An antibody against a Phaeodactylibacter transposase family protein

A glutamate sits in a loop of the target, a transposase family protein from Phaeodactylibacter, possibly a single domain of it. The starting antibody Fv bonds to this residue's backbone, pairs a lysine with its charge, and also holds a like-charged aspartate close by. The rest of the site lies mostly on helices. Structures and outcomes alike are computed, with each mutation's effect inferred from a predicted complex and never measured.

Target: MDYRTITSKRQFKDATSYNKADFLKLLKDYEDTYFDKYGKSYEKYIEENVLEIPKLKTLGDALFFVLFKLKNDMIWGSFGLVFNMSESAAHRNFELFLSLLEETLDKKK

Starting design: VH: EVKLVESGGGLVQPGGSRKLSCAASGFTLGSFRMAWVRQAPGKGPEWVAFISMDSSEIYYADTVTGRFTISRENAKNTLYLEMSSLRSEDTAMYYCARLVLVDLTNPAPQYWGQGTSVTVSS VL: DVVMTQTPLSLPVSLGDQASISCRSSQSVEDDDGNTYLHWYLQKPGQSPKLLIYKVSNRLSGVPDRFSGSGSGTDFTLKISRVEAEDLGVYFCSQTLHRPRTFGGGTKLEIK

Co-folded model of the target and the binder:
């Protein structure tokens, strides 16, 4: 699922609990937190470090993925189907990118 | 060009200590997970130690836990392995390795140095 | 620990032959989502190992297409369709799913 293609304001808020403008503000903070931690953008990190291209290609994709799970509380199998990954991959990606979100929100305090 | 140069090996008595160094060039060390991997003569490689980019995650082989310490100085582009209480079973070629993620969560050695030999013998 | 057992220990060939190297793991190296963390390395004489194939069958950039990996579960094979002189050396399989991550003991590909 690509968050960039969602044009309905209601659908976007139902998926994430954020309107798109607030999502994009959070995404900027999310990206800044990543850059502060690793010294490079997520995309540059993947280019330099990863052989198999990940399903979550950008931090926008990762943030949407995390917020979707938090809002909708699907069972892991169904959640993985929505994002074209296995149950185990969905759980691992969620934990990875939830940790970055928690760090981002802690910095905003 | 990615280059890793190990040093500090040699002959050491059982119970002795050594500190290995790995000088990295052609890349920023702090951008990569690193490992020490050793290879005894005629045998397959063995993972010795793993270190994350910021040293927050470190793992050791059971055979070396409590005796070996991996560390890094990213500002100097250098990786280290401090070895103590050395045993004959530690005799091997020691390689510094830059890890690649085969997928986002799974590291494997991709670039290896030429190695430094450690021989533990009385 | 997951033991990686390679056969044969030595594989004498003539240039141009097909070569087949076996690797067996003592337990599955496949995770719950079907990813199999089995890799192949080549160590040429006097050199350190180099990664050839990751996750069973994916060749790294620059690795010739005469190299192919296959297998599932605990049984894996590396094939070289037409052996060239630059292919000689010791081949290792490796698993990275289970801790500790382990390598096989090697298969020496050498001239008859």

Antibody residues are marked VH or VL, and unmarked residues, such as that glutamate, Glu52, belong to the target. Numbering is sequential along each chain. Each round mutates the reference, the best design so far, and is judged against it.

In round one, the model says that asparagine in place of VH Leu101 weakens the interface. This CDR-H3 leucine rests against Tyr45 and Val50 while its backbone bonds to those of Asn49 and Leu51. Asparagine keeps the backbone bonds and the Val50 contact, but meets Tyr45 through a hydrogen bond. VH Arg33 loses its own bond to Tyr45, and VH Phe32 leaves Glu48. The polar contact seems a poor exchange for hydrophobic packing, and leucine stays.

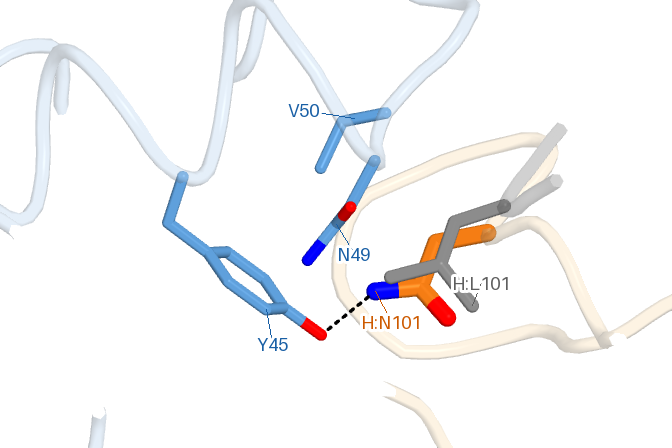
Asparagine (orange) in place of VH Leu101 (gray), with target residues Tyr45, Asn49 and Val50 in blue. In every panel, a dashed line is a polar contact in that particular model; the discussion ignores those that don't recur across predictions.

Round two puts isoleucine in place of VH Phe32, and predicted binding moves upward. The CDR-H1 phenylalanine lies against Glu48 and Asn49, whereas isoleucine only grazes Tyr45 and Asn49. Around it, VH Ser31 gains contact with Tyr38 and a backbone hydrogen bond to Tyr45, and VH Arg98 bonds to Asn49. Lost are the contacts of VH Arg33 and VH Leu101 with Tyr45, and the salt bridge from VL Asp33 to Arg92. The smaller side chain probably helps by letting its neighbours settle differently. This design becomes the reference.

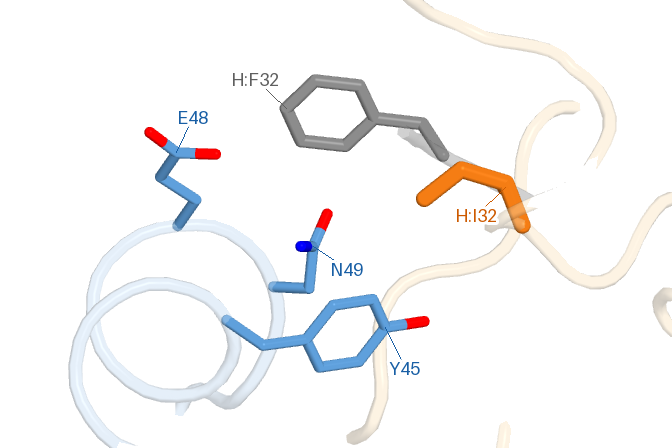
Isoleucine in place of VH Phe32, with Tyr45, Glu48 and Asn49.

In round three, asparagine in place of VH Arg98 appears to leave the modelled antibody worse at binding. Arginine reaches from the base of CDR-H3 to hydrogen-bond with Asn49, while the shorter asparagine makes no lasting target contact. New packing of VH Asp103 on Glu52 and VH Leu104 on Leu96 does not compensate. Reach seems to matter, and arginine is kept.

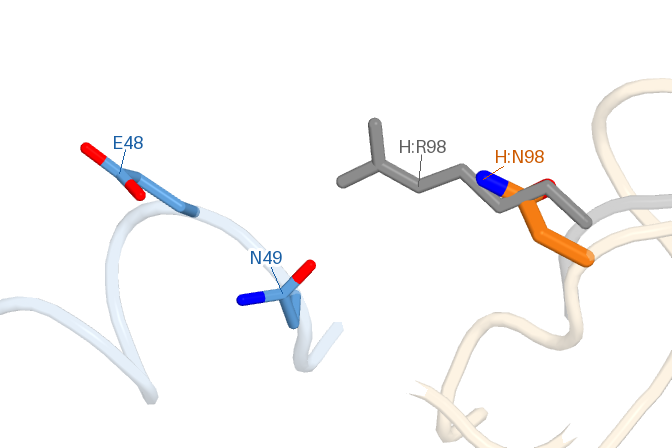
Asparagine in place of VH Arg98, with Glu48 and Asn49.

Round four tries glycine in place of VH Ser31, with no real effect on affinity expected. The Tyr38 contact disappears, as does the packing of VL Lys55 on Glu52, but the hydrogen bond to Tyr45 survives because it uses the backbone. Serine's small side chain apparently contributes little. The reference stands.

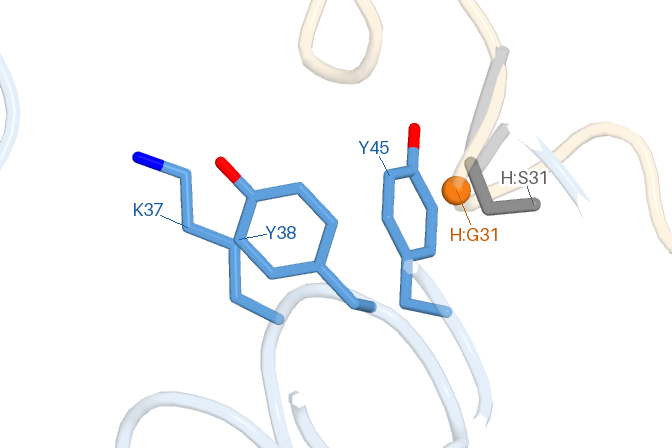
Glycine in place of VH Ser31, with Lys37, Tyr38 and Tyr45.

In round five, the binding prediction for leucine in place of VL Tyr37 is essentially no change. This CDR-L1 tyrosine only brushes Arg92, and leucine has no consistent contact, although VH Leu104 picks up Leu96. There seems to be little here to lose, and the mutation is not carried forward.

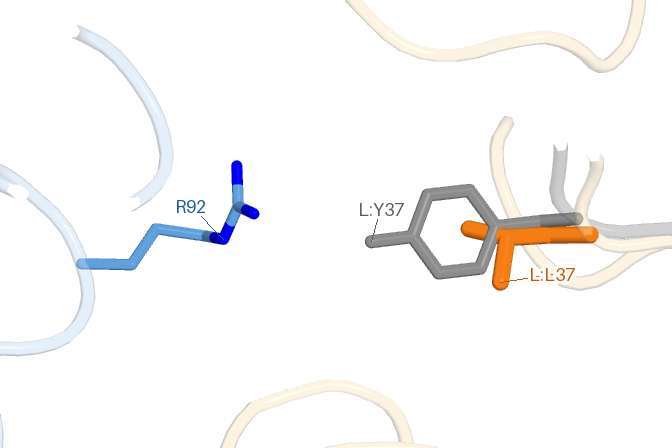
Leucine in place of VL Tyr37, with Arg92.

Round six puts leucine in place of VL Asp33, and the model reports a weaker interface. The aspartate, also in CDR-L1, touches Ser86 and hydrogen-bonds to it. Leucine lies against Met85 and Ser86, but its side chain cannot accept a hydrogen bond. This polar spot probably values the bond above extra nonpolar surface, so aspartate remains.

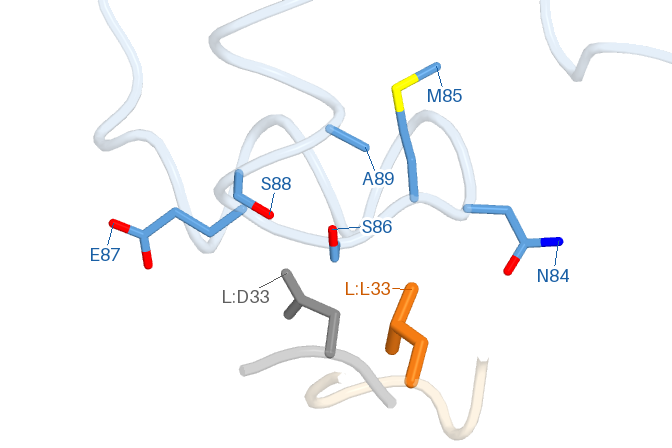
Leucine in place of VL Asp33, with Met85, Ser86, Ser88 and their neighbours.

With phenylalanine in place of VH Leu104 in round seven, predicted binding goes down. The CDR-H3 leucine nestles among Tyr42, Pro54 and Phe97. The ring keeps Tyr42 and Phe97 and reaches Leu96, but gives up Pro54. Both side chains are hydrophobic, so the likely difficulty is shape. The reference is unchanged.

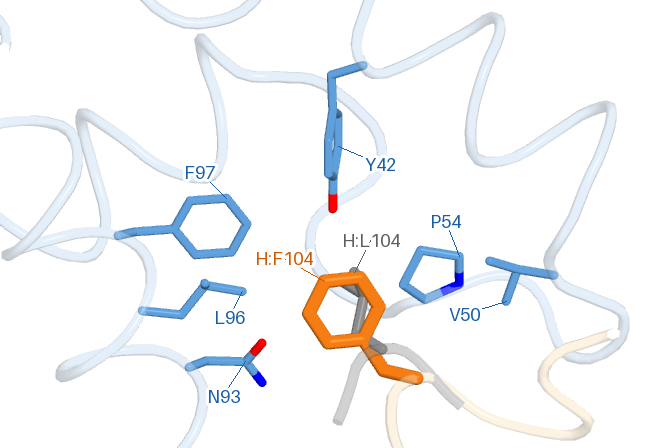
Phenylalanine in place of VH Leu104, with Tyr42, Pro54, Leu96 and Phe97.

In round eight, isoleucine in place of VH Val102 leaves the antibody no better or worse at binding in this model. Either residue bonds to Glu52 backbone to backbone, and the added carbon finds no new partner. Valine is retained.

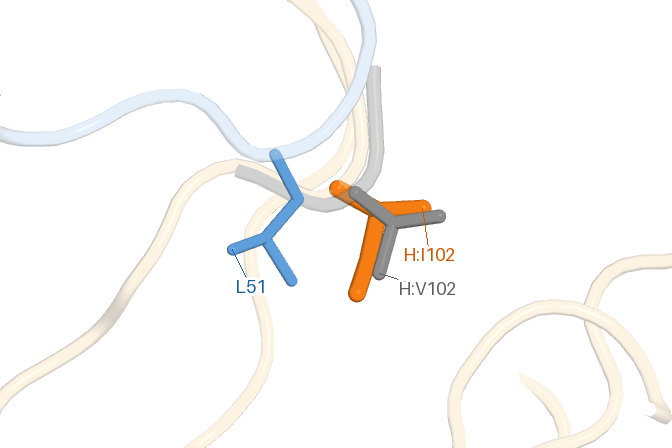
Isoleucine in place of VH Val102, with Leu51.

Round nine tries isoleucine in place of VH Leu104, and the expected effect on affinity is detrimental. Isoleucine holds Pro54 but loses Tyr42 and Phe97. Elsewhere, VH Ser31 slips off Tyr38 and VH Val100 off Asn49. Isoleucine matches leucine in size but branches nearer the backbone, so this result, like that of phenylalanine, suggests a patch selective for shape. Leucine stays.

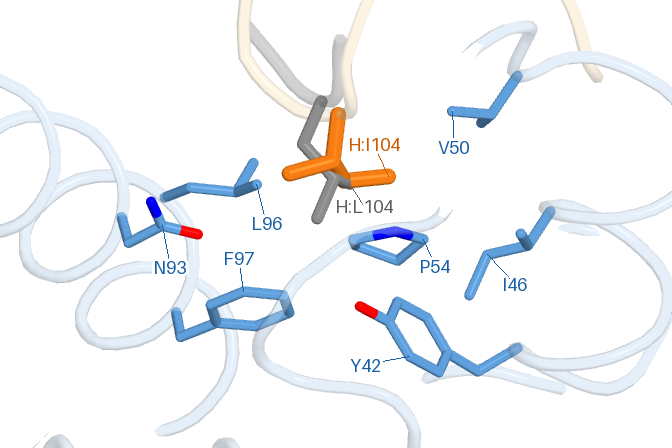
Isoleucine in place of VH Leu104, with Tyr42, Pro54, Phe97 and their neighbours.

In round ten, the prediction for tyrosine in place of VH Ser31 is a gain in binding. Where serine's packing is limited to Tyr38, the ring spreads across Lys37, Tyr38 and Gly39, preserving the backbone bond to Tyr45. VH Met53 also reaches Lys37. The ring plausibly covers a helix end that serine and glycine both leave largely bare. The mutation enters the reference.

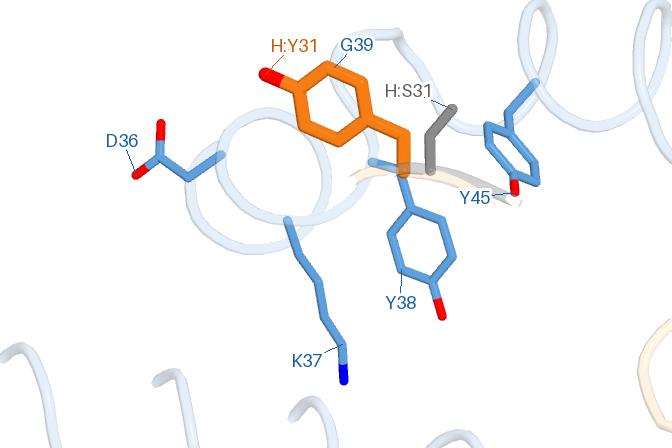
Tyrosine in place of VH Ser31, with Lys37, Tyr38, Gly39 and Tyr45.

Round eleven puts phenylalanine in place of VH Thr105, and the model finds a stronger interface. The CDR-H3 threonine touches and hydrogen-bonds to Arg92. Phenylalanine forfeits that bond but lies along the helix over Arg92, Asn93 and Leu96. VL Asp33 regains its salt bridge to Arg92 and bonds to Ser88, while VH Ile32 loses Tyr45, VH Met53 loses Lys37 and VH Leu104 loses Tyr42. Broader packing and the restored charge pair may both contribute. This design is the new reference.

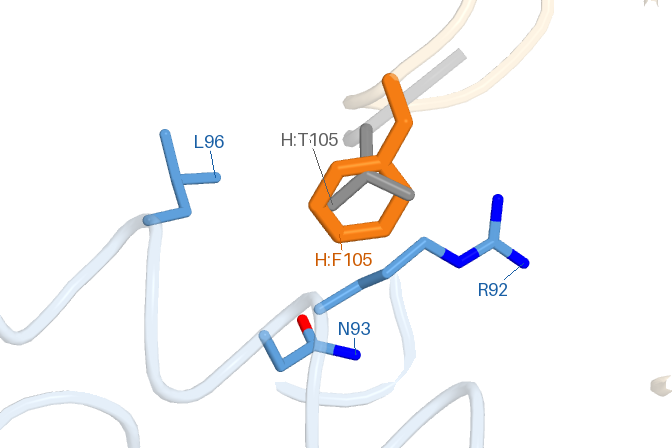
Phenylalanine in place of VH Thr105, with Arg92, Asn93 and Leu96.

With arginine in place of VL Lys55 in round twelve, predicted binding holds about level. Both residues form a salt bridge from CDR-L2 to Glu52, and arginine also presses against it. VH Asp103 no longer sits close to that like charge, but VL Asp33 trades its links to Ser88 and Arg92 for a bond to the Ser86 backbone. These shifts may offset one another, and lysine is kept.

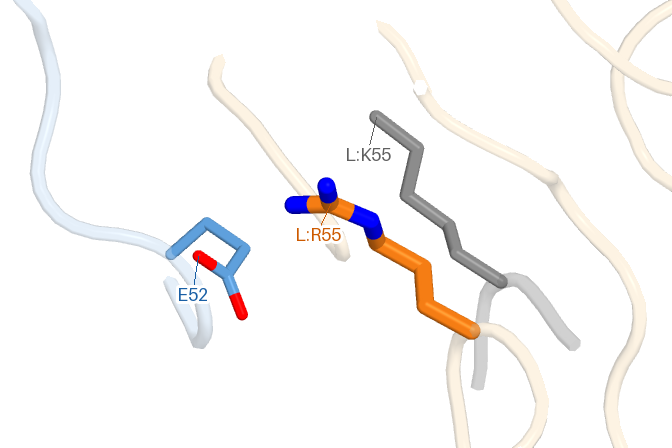
Arginine in place of VL Lys55, with Glu52.

In round thirteen, tyrosine in place of VL Lys55 also leaves modelled binding much as it was. Packing against Glu52 replaces the salt bridge, VH Asp103 again loses its closeness to Glu52, and VL Asp33 drops its bond to Ser88. A positive charge therefore seems optional here. The reference stands.

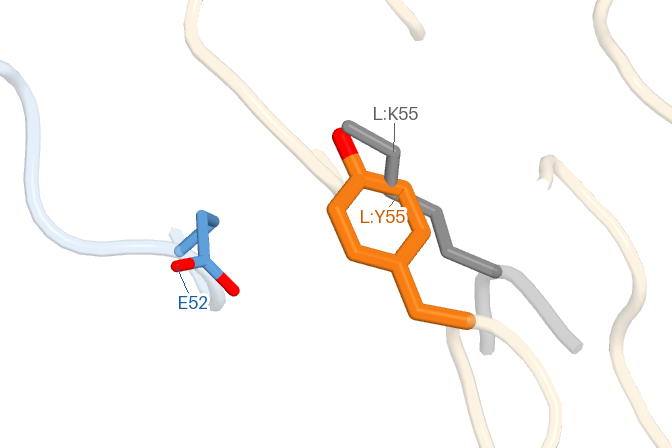
Tyrosine in place of VL Lys55, with Glu52.

Round fourteen tries phenylalanine in place of VH Tyr31, and no appreciable effect on affinity is expected. The contacts with Lys37, Tyr38 and Gly39 persist, as does the backbone bond to Tyr45. This suggests that the ring matters more than its hydroxyl. Tyrosine is retained.

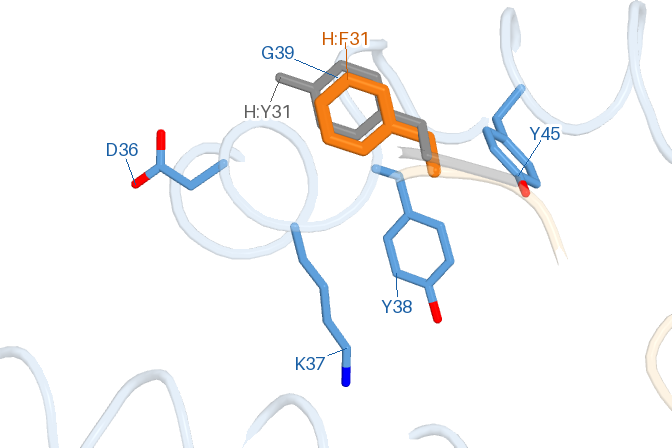
Phenylalanine in place of VH Tyr31, with Lys37, Tyr38, Gly39 and Tyr45.

The best design overall carries VH Tyr31, VH Ile32 and VH Phe105. Its interface is confidently modelled, and it is predicted to bind far better than the starting antibody.

Final design: VH: EVKLVESGGGLVQPGGSRKLSCAASGFTLGYIRMAWVRQAPGKGPEWVAFISMDSSEIYYADTVTGRFTISRENAKNTLYLEMSSLRSEDTAMYYCARLVLVDLFNPAPQYWGQGTSVTVSS VL: DVVMTQTPLSLPVSLGDQASISCRSSQSVEDDDGNTYLHWYLQKPGQSPKLLIYKVSNRLSGVPDRFSGSGSGTDFTLKISRVEAEDLGVYFCSQTLHRPRTFGGGTKLEIK

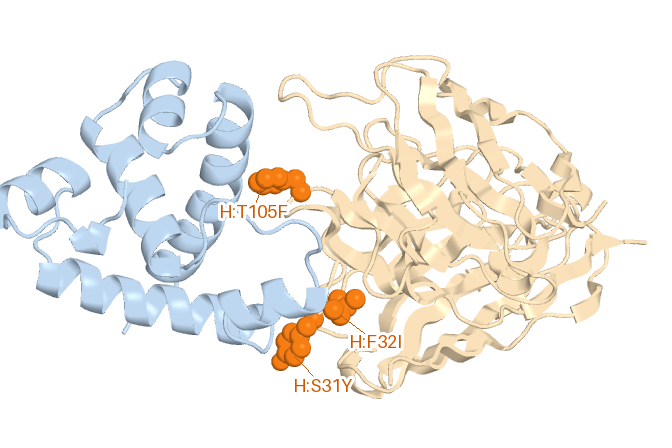
The final complex, with the target pale blue, the antibody pale orange and the side chains that differ from the start as orange spheres.

For this target, the predictions favor a CDR-H3 whose backbone, at VH 101 and 102, pairs with Asn49, Leu51 and Glu52. Around that pairing they favor leucine at VH 101 against Val50, leucine at VH 104 against Pro54 and Phe97, and aromatic rings at VH 31 over Lys37 to Gly39 and at VH 105 over Arg92, Asn93 and Leu96. Isoleucine is preferred to phenylalanine at VH 32. The useful polar contacts appear to be arginine at VH 98, reaching Asn49, and aspartate at VL 33, facing Ser86, Ser88 and Arg92. VL 37, VL 55 and the side chain of VH 102 tolerate the substitutions tried. The changes the predictions disfavor are a polar amide at VH 101, a short side chain at VH 98, a hydrophobic one at VL 33, and a ring or early branch at VH 104.